# Fitting a minibinder to a UPF0125 protein

A tryptophan, the only one in the target's sequence, offers its broad indole ring from a strand at the binding site. The target is the UPF0125 protein SAMN05421721_10450 from Gammaproteobacteria, possibly just one domain of it, and the binder is a 93-residue miniprotein.

Target sequence: MHIEIAYSGPRGQAWIQVEVPEGTTAAEAIHRSGLLERFPEMDLTTQKIGIFGRFCQPDHPVQEGDRVEIYHPARAVDEDEDDEEDD

Starting binder: SILHLSESELMNIVRELGLDEIEDAAYTVEREGGVYYFVVMIFYRNKKTGEKLIYEVLMRAHKGRVVADASGIKNPQVLAFLKEVVKVLKREQ

Folding the sequences together gives this model.
């Protein structure tokens, strides 16, 4: 199935089409895209993932025609100190 | 809540301002302590070349005030779009 992956960062952006098997998750699709290698500043442990503007868990399955997006944090983040607000 | 990006809302902004190079926009929102934090992603396509560009913009809204971080954005259609989004967010308050 075909999906898009969109990322915009301080050093560049990508808006690409990726072909993935059914049952592929959002995080898996991002990994298969090569974007993490292309943009080393990306970090899926700190950046939220969305589909059409709705946040999803990294293990959320994608569907045909989805646009997976990697966001910077919405709030002015102070992630100093082991700020482990899970959730 | 009411700032969920819908196709009709996008088309209204695009139509009213003639922003025929903005293909889509997506919004996510978190609320904390009475402040709304938005991440707006704007999907732009150059009409002449077909080149695709994404703009990601952080915004905050509180008590009729809206602040958008548009630093580094020079695209006139994107800036006009953001200005209208700011107006919408202000009206929602």
């Amino acid at each position: 199935m075909h999906i898009e992956i969109a990322y915009s960062g301080p050093r560049g952006q990508a808006w690409i089409q990726v072909e993935v098997p059914e049952g592929t998750t959002a995080a898996e699709a991002i990994h298969r895209s090569g974007l993490l290698e292309r943009f080393p500043e990306m970090d899926l442990t700190t950046q939220k993932i969305g589909i059409f503007g709705r946040f999803c868990q990294p293990d959320h399955p994608v569907q045909e025609g989805d646009r997976v997006e990697i966001y910077h944090p919405a709030r002015a983040v102070d992630e100093d100190e082991d700020d482990e607000e899970d959730d | 809540s009411i700032l969920h990006l819908s196709e009709s809302e996008l088309m209204n902004i695009v139509r009213e301002l003639g922003l025929d190079e903005i293909e889509d926009a997506a919004y996510t929102v978190e609320r904390e302590g009475g402040v709304y934090y938005f991440v707006v992603m704007i999907f732009y396509r150059n009409k002449k070349t077909g080149e695709k560009l994404i703009y990601e913009v952080l915004m905050r809204a509180h008590k009729g005030r809206v602040v958008a971080d548009a630093s580094g954005i020079k695209n006139p259609q994107v800036l006009a779009f953001l200005k209208e989004v700011v107006k919408v967010l202000k009206r929602e308050q």

All structures and binding changes described here come from computation, with nothing measured in the lab. Each step compares a variant with the template, meaning the best design so far.

## 1. F43Q

When it comes to F43Q, predicted binding gets much worse. In the template, F43 on the binder's second strand rests against target A6, W15 and R67. With glutamine, the model cannot place the binder reliably. A flexible, polar amide is probably a poor substitute for a ring that covers a methyl group, an indole and part of an arginine.

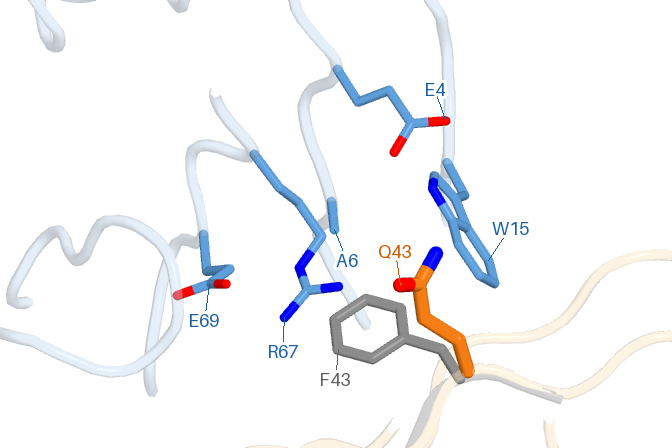
F43Q laid onto the template's pose, with the old side chain gray, the new one orange, and target E4, A6, W15, R67 and E69 blue. Only one of the repeated predictions is pictured each time, with dashes for its possible hydrogen bonds; only those that persist from model to model count as bonds in the text.

## 2. F43I

Predicted affinity following F43I turns out far lower. Isoleucine keeps the position nonpolar, yet no dependable complex emerges. Hydrophobicity alone seems insufficient: a short, branched side chain may lack the reach and flat face that phenylalanine presents to target W15 and R67.

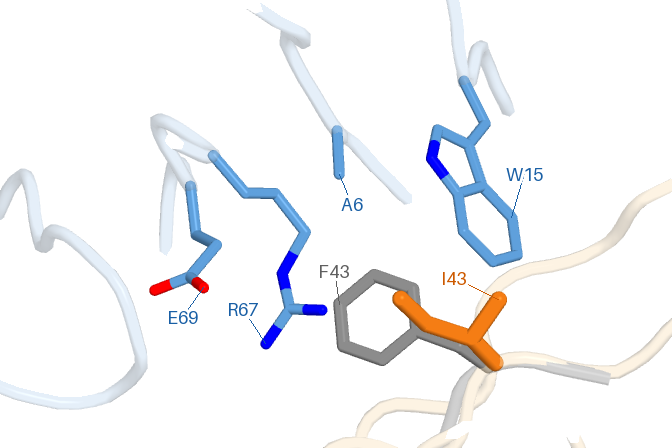
F43I laid onto the template's pose, beside target A6, W15, R67 and E69.

## 3. H4D+F43A

The affinity prediction for H4D+F43A is a steep decline from the template. Binder H4 lies in a loop without lasting target contact, while alanine at 43 removes the ring that meets target A6, W15 and R67. The binder's placement becomes uncertain. The missing ring is the likelier cause, though this pair cannot separate the two replacements.

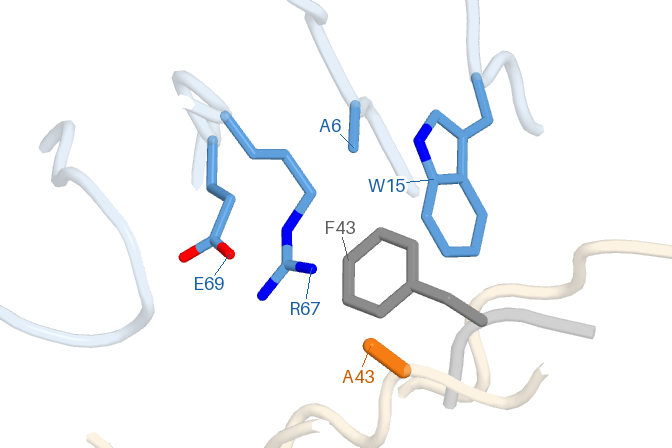
F43A with target A6, W15, R67 and E69.

## 4. I54K

With I54K, modelled binding gets worse. I54, on the binder's third strand, nestles against target A6, S8 and W15 and makes a backbone hydrogen bond to Q13. Lysine could in principle keep that bond, but the variant has no trustworthy bound arrangement. Bringing a charge onto this largely nonpolar patch is a plausible cost.

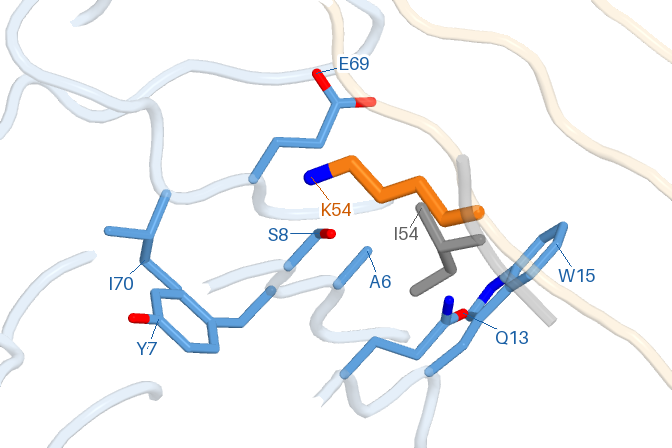
I54K among target residues including A6, S8, Q13 and W15.

## 5. F43W

Computed affinity following F43W turns out lower, though the loss is smaller than with glutamine or isoleucine. Tryptophan retains an aromatic face, but its larger ring system may fit poorly among target A6, W15 and R67. The modelled complex is too uncertain to confirm this.

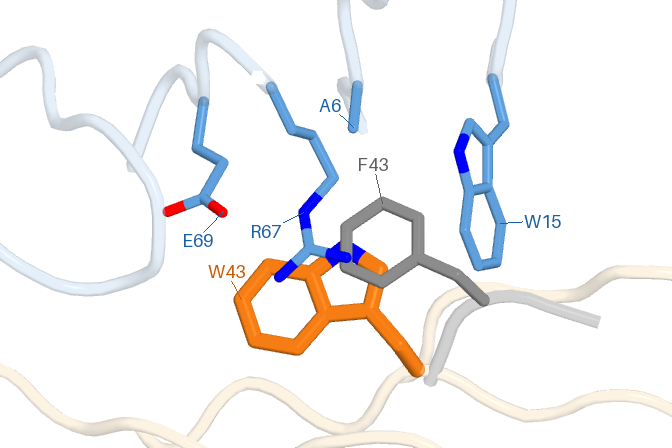
F43W beside target A6, W15, R67 and E69.

## 6. D24K+F43A

For D24K+F43A, expected affinity falls far below the template's. D24, on the binder's first strand, forms a salt bridge with target R67, so lysine puts a like charge where an opposite one sat. The F43 ring that lies against the same arginine also disappears. No reliable pose remains, and either replacement could contribute.

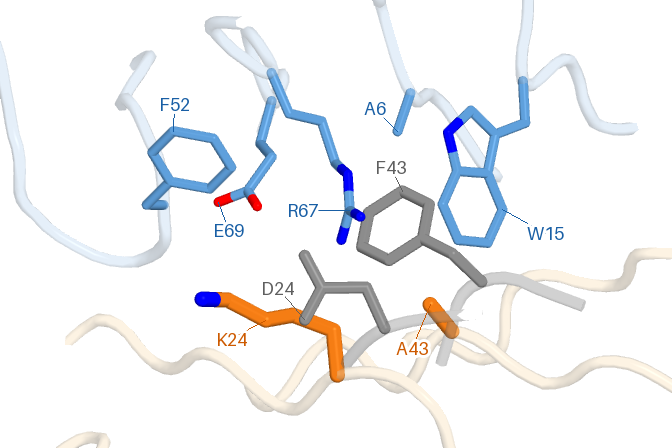
D24K+F43A with target A6, W15, F52, R67 and E69.

## 7. L53E

As for L53E, predicted binding stays about where it was. Binder L53, on the third strand, only grazes target Q13 and W15, and glutamate does likewise. Neighbouring side chains on a strand point in opposite directions, which may explain why a charge is tolerated here but costly at 54. The template keeps leucine.

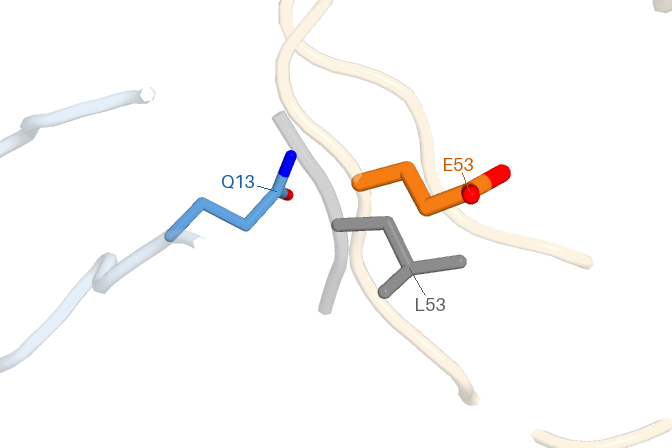
L53E near target Q13.

## 8. V39E

Modelled affinity following V39E turns out essentially unchanged. V39, on the binder's second strand, contacts target Y71 and A74. Glutamate instead leans on target H72 and hydrogen-bonds to its backbone. Meanwhile, binder E56 loses its hydrogen bonds to H72, and binder M41 loses contact with target E69. Gains and losses appear to cancel, and valine stays.

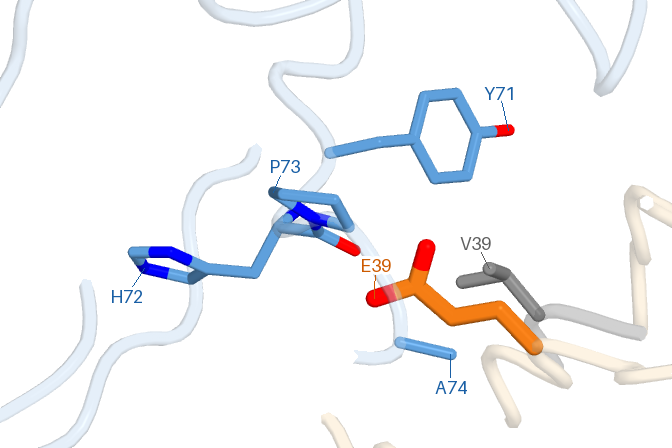
V39E with target Y71, H72, P73 and A74.

## 9. F43M+I54W

The prediction for F43M+I54W is a large drop in affinity from the template. Both original side chains touch target A6 and W15, and the variant finds no convincing placement. Flexible methionine and bulky tryptophan may spoil a closely fitted cluster, although their separate effects are unknown.

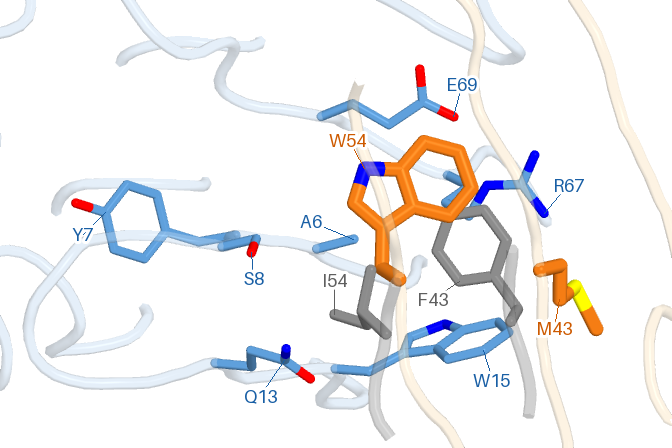
F43M+I54W among target residues including A6, S8, Q13, W15 and R67.

## 10. Y37F

When it comes to Y37F, computed binding holds roughly steady. On the binder's second strand, either ring lies against target A74 and R75. The tyrosine hydroxyl therefore seems to add little, and the replacement is not carried forward.

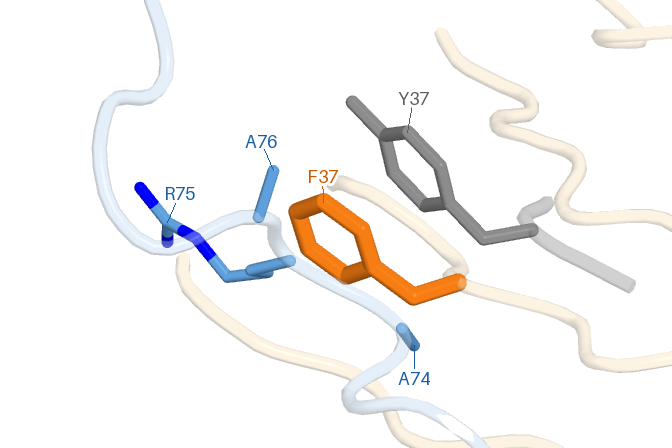
Y37F beside target A74, R75 and A76.

## 11. F43A

Expected affinity following F43A alone turns out far lower. A methyl group presumably cannot span target A6, W15 and R67 as the ring does, and the binder has no settled position. This replacement is enough by itself to give losses like those in steps 3 and 6, which does not establish that H4D or D24K is harmless.

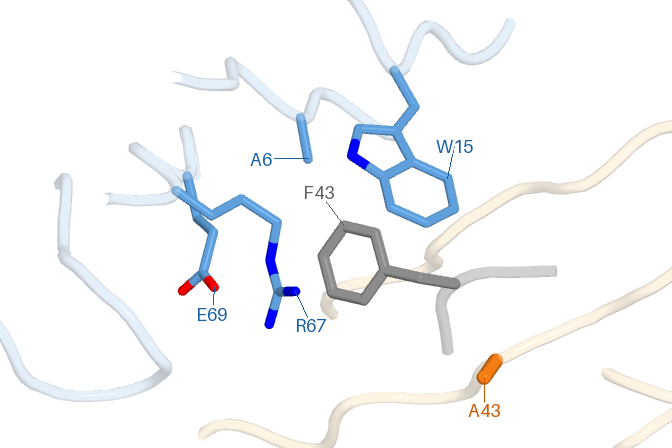
F43A facing target A6, W15, R67 and E69.

## 12. E23P+V39T

For E23P+V39T, predicted affinity shows no real departure from the template. On the binder's first strand, proline gives up E23's faint contact with target W15. Threonine at 39 merely brushes target H72, P73 and A74, where valine sat against Y71 and A74.

The binder also shifts. Its D24 and A26 settle against target R67 and Y71 respectively, and its R45 gains a salt bridge with target E4. In exchange, binder M41 leaves target E69, and binder E56 loses its hydrogen bond to the target's H72 backbone. The trade looks even, and neither replacement is kept.

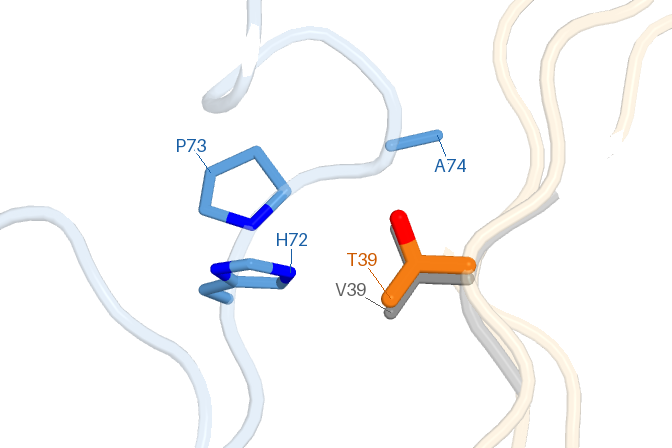
V39T with target H72, P73 and A74, the old binder laid onto the new pose.

## 13. F43G

With F43G, modelled binding gets worse. Glycine leaves no side chain to meet target A6, W15 and R67, and the complex is again uncertain. The contacts do not explain why the loss is milder than with alanine. Still, every replacement tried here trails phenylalanine, suggesting that its particular shape matters.

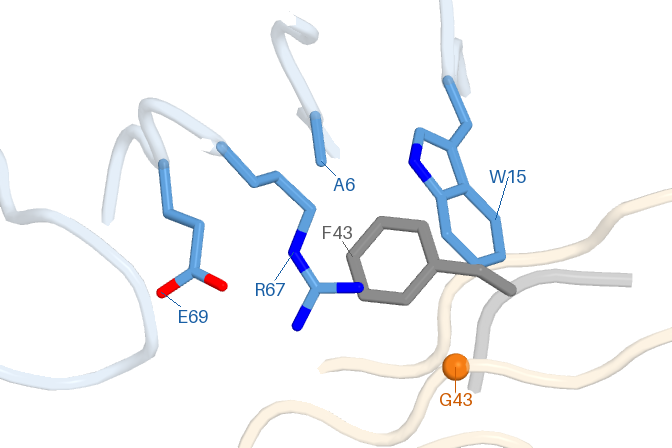
F43G with target A6, W15, R67 and E69.

## 14. E7R+A26V

Computed affinity following E7R+A26V turns out much higher, and this variant becomes the template. E7, on the binder's first helix, has no persistent target contact, whereas arginine lies against target F52, despite the like charge of target R67 nearby. On the first strand, binder A26 only skims target F52, G53, R67, E69 and Y71, while valine sits firmly on F52 and G53. Elsewhere, binder L58 gains contact with target H72, and binder E56 loses its hydrogen bond to that histidine's side chain.

Better coverage of the F52 ring is a reasonable explanation. Both replacements reach it, so neither can take the credit alone.

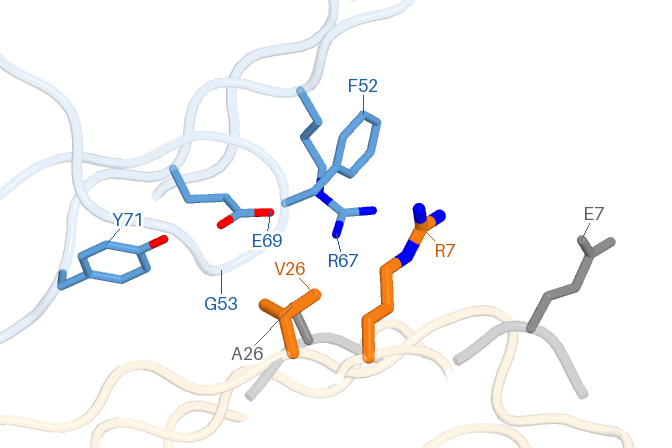
E7R+A26V with target F52, G53, R67, E69 and Y71.

## 15. T28V

The affinity prediction for T28V is a large improvement over the new template. T28, on the binder's first strand, touches target F55 and Y71. Valine keeps those contacts and adds target G53, which threonine also reached in the starting design. The two side chains have nearly the same shape, but valine has a methyl in place of the hydroxyl. This probably spares the cost of burying a polar group against aromatic rings. V28 joins the template.

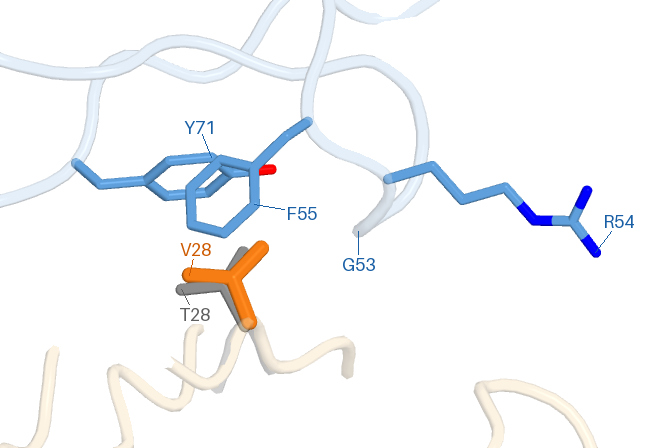
T28V beside target G53, R54, F55 and Y71.

## 16. Y27M

As for Y27M, predicted binding gets better, and the replacement is kept. Position 27 lies between binder V26 and V28, so its side chain should point to the other face of the sheet. Tyrosine and methionine both make only glancing contact with target G53, leaving the gain unexplained by the interface.

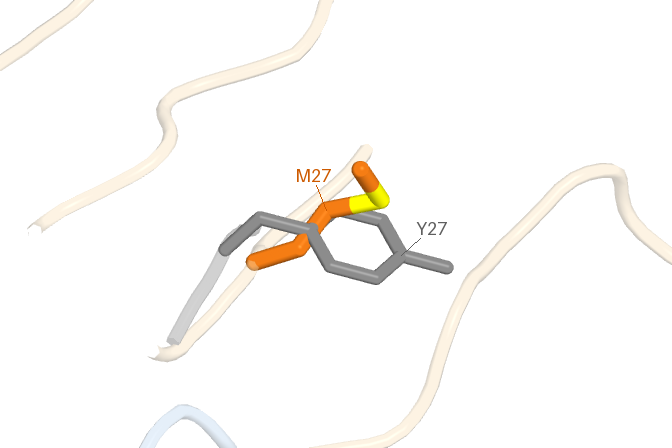
Y27M, with no target residue close enough to be drawn.

## What this target wants from a binder

The best design overall carries E7R+A26V+Y27M+T28V. Its interface is modelled with confidence, and it is predicted to bind far better than the start.

Final binder: SILHLSRSELMNIVRELGLDEIEDAVMVVEREGGVYYFVVMIFYRNKKTGEKLIYEVLMRAHKGRVVADASGIKNPQVLAFLKEVVKVLKREQ

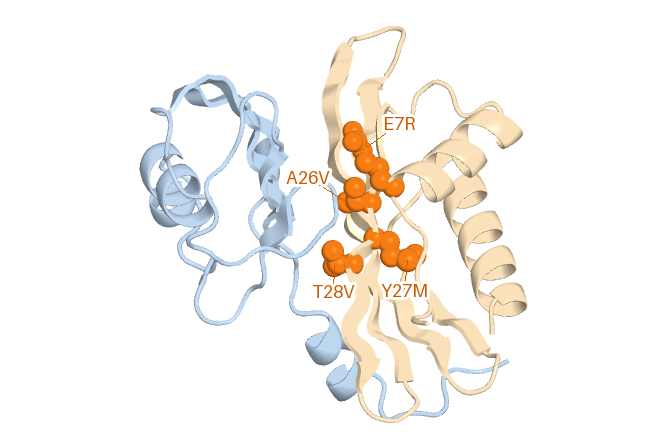
The whole final complex, with the target pale blue, the binder pale orange and the side chains that differ from the start as orange spheres.

The predictions favor close, largely nonpolar packing on two target patches. Around target A6 and W15, they prefer phenylalanine at binder position 43 and isoleucine at 54. Across target F52, G53, F55 and Y71, they prefer valine at binder position 28, along with V26 and R7, which were tested only together. Methionine is favored over tyrosine at 27, for unclear reasons.

Binder D24, E30 and E32 retain salt bridges to target R67, K48 and R75 respectively, though no step isolates their value. There is more freedom at binder position 37, which accepts either tyrosine or phenylalanine, and at 39 and 53, which tolerate glutamate. The changes to avoid, by these predictions, are putting lysine at 54 and replacing F43, even with another hydrophobic or aromatic residue.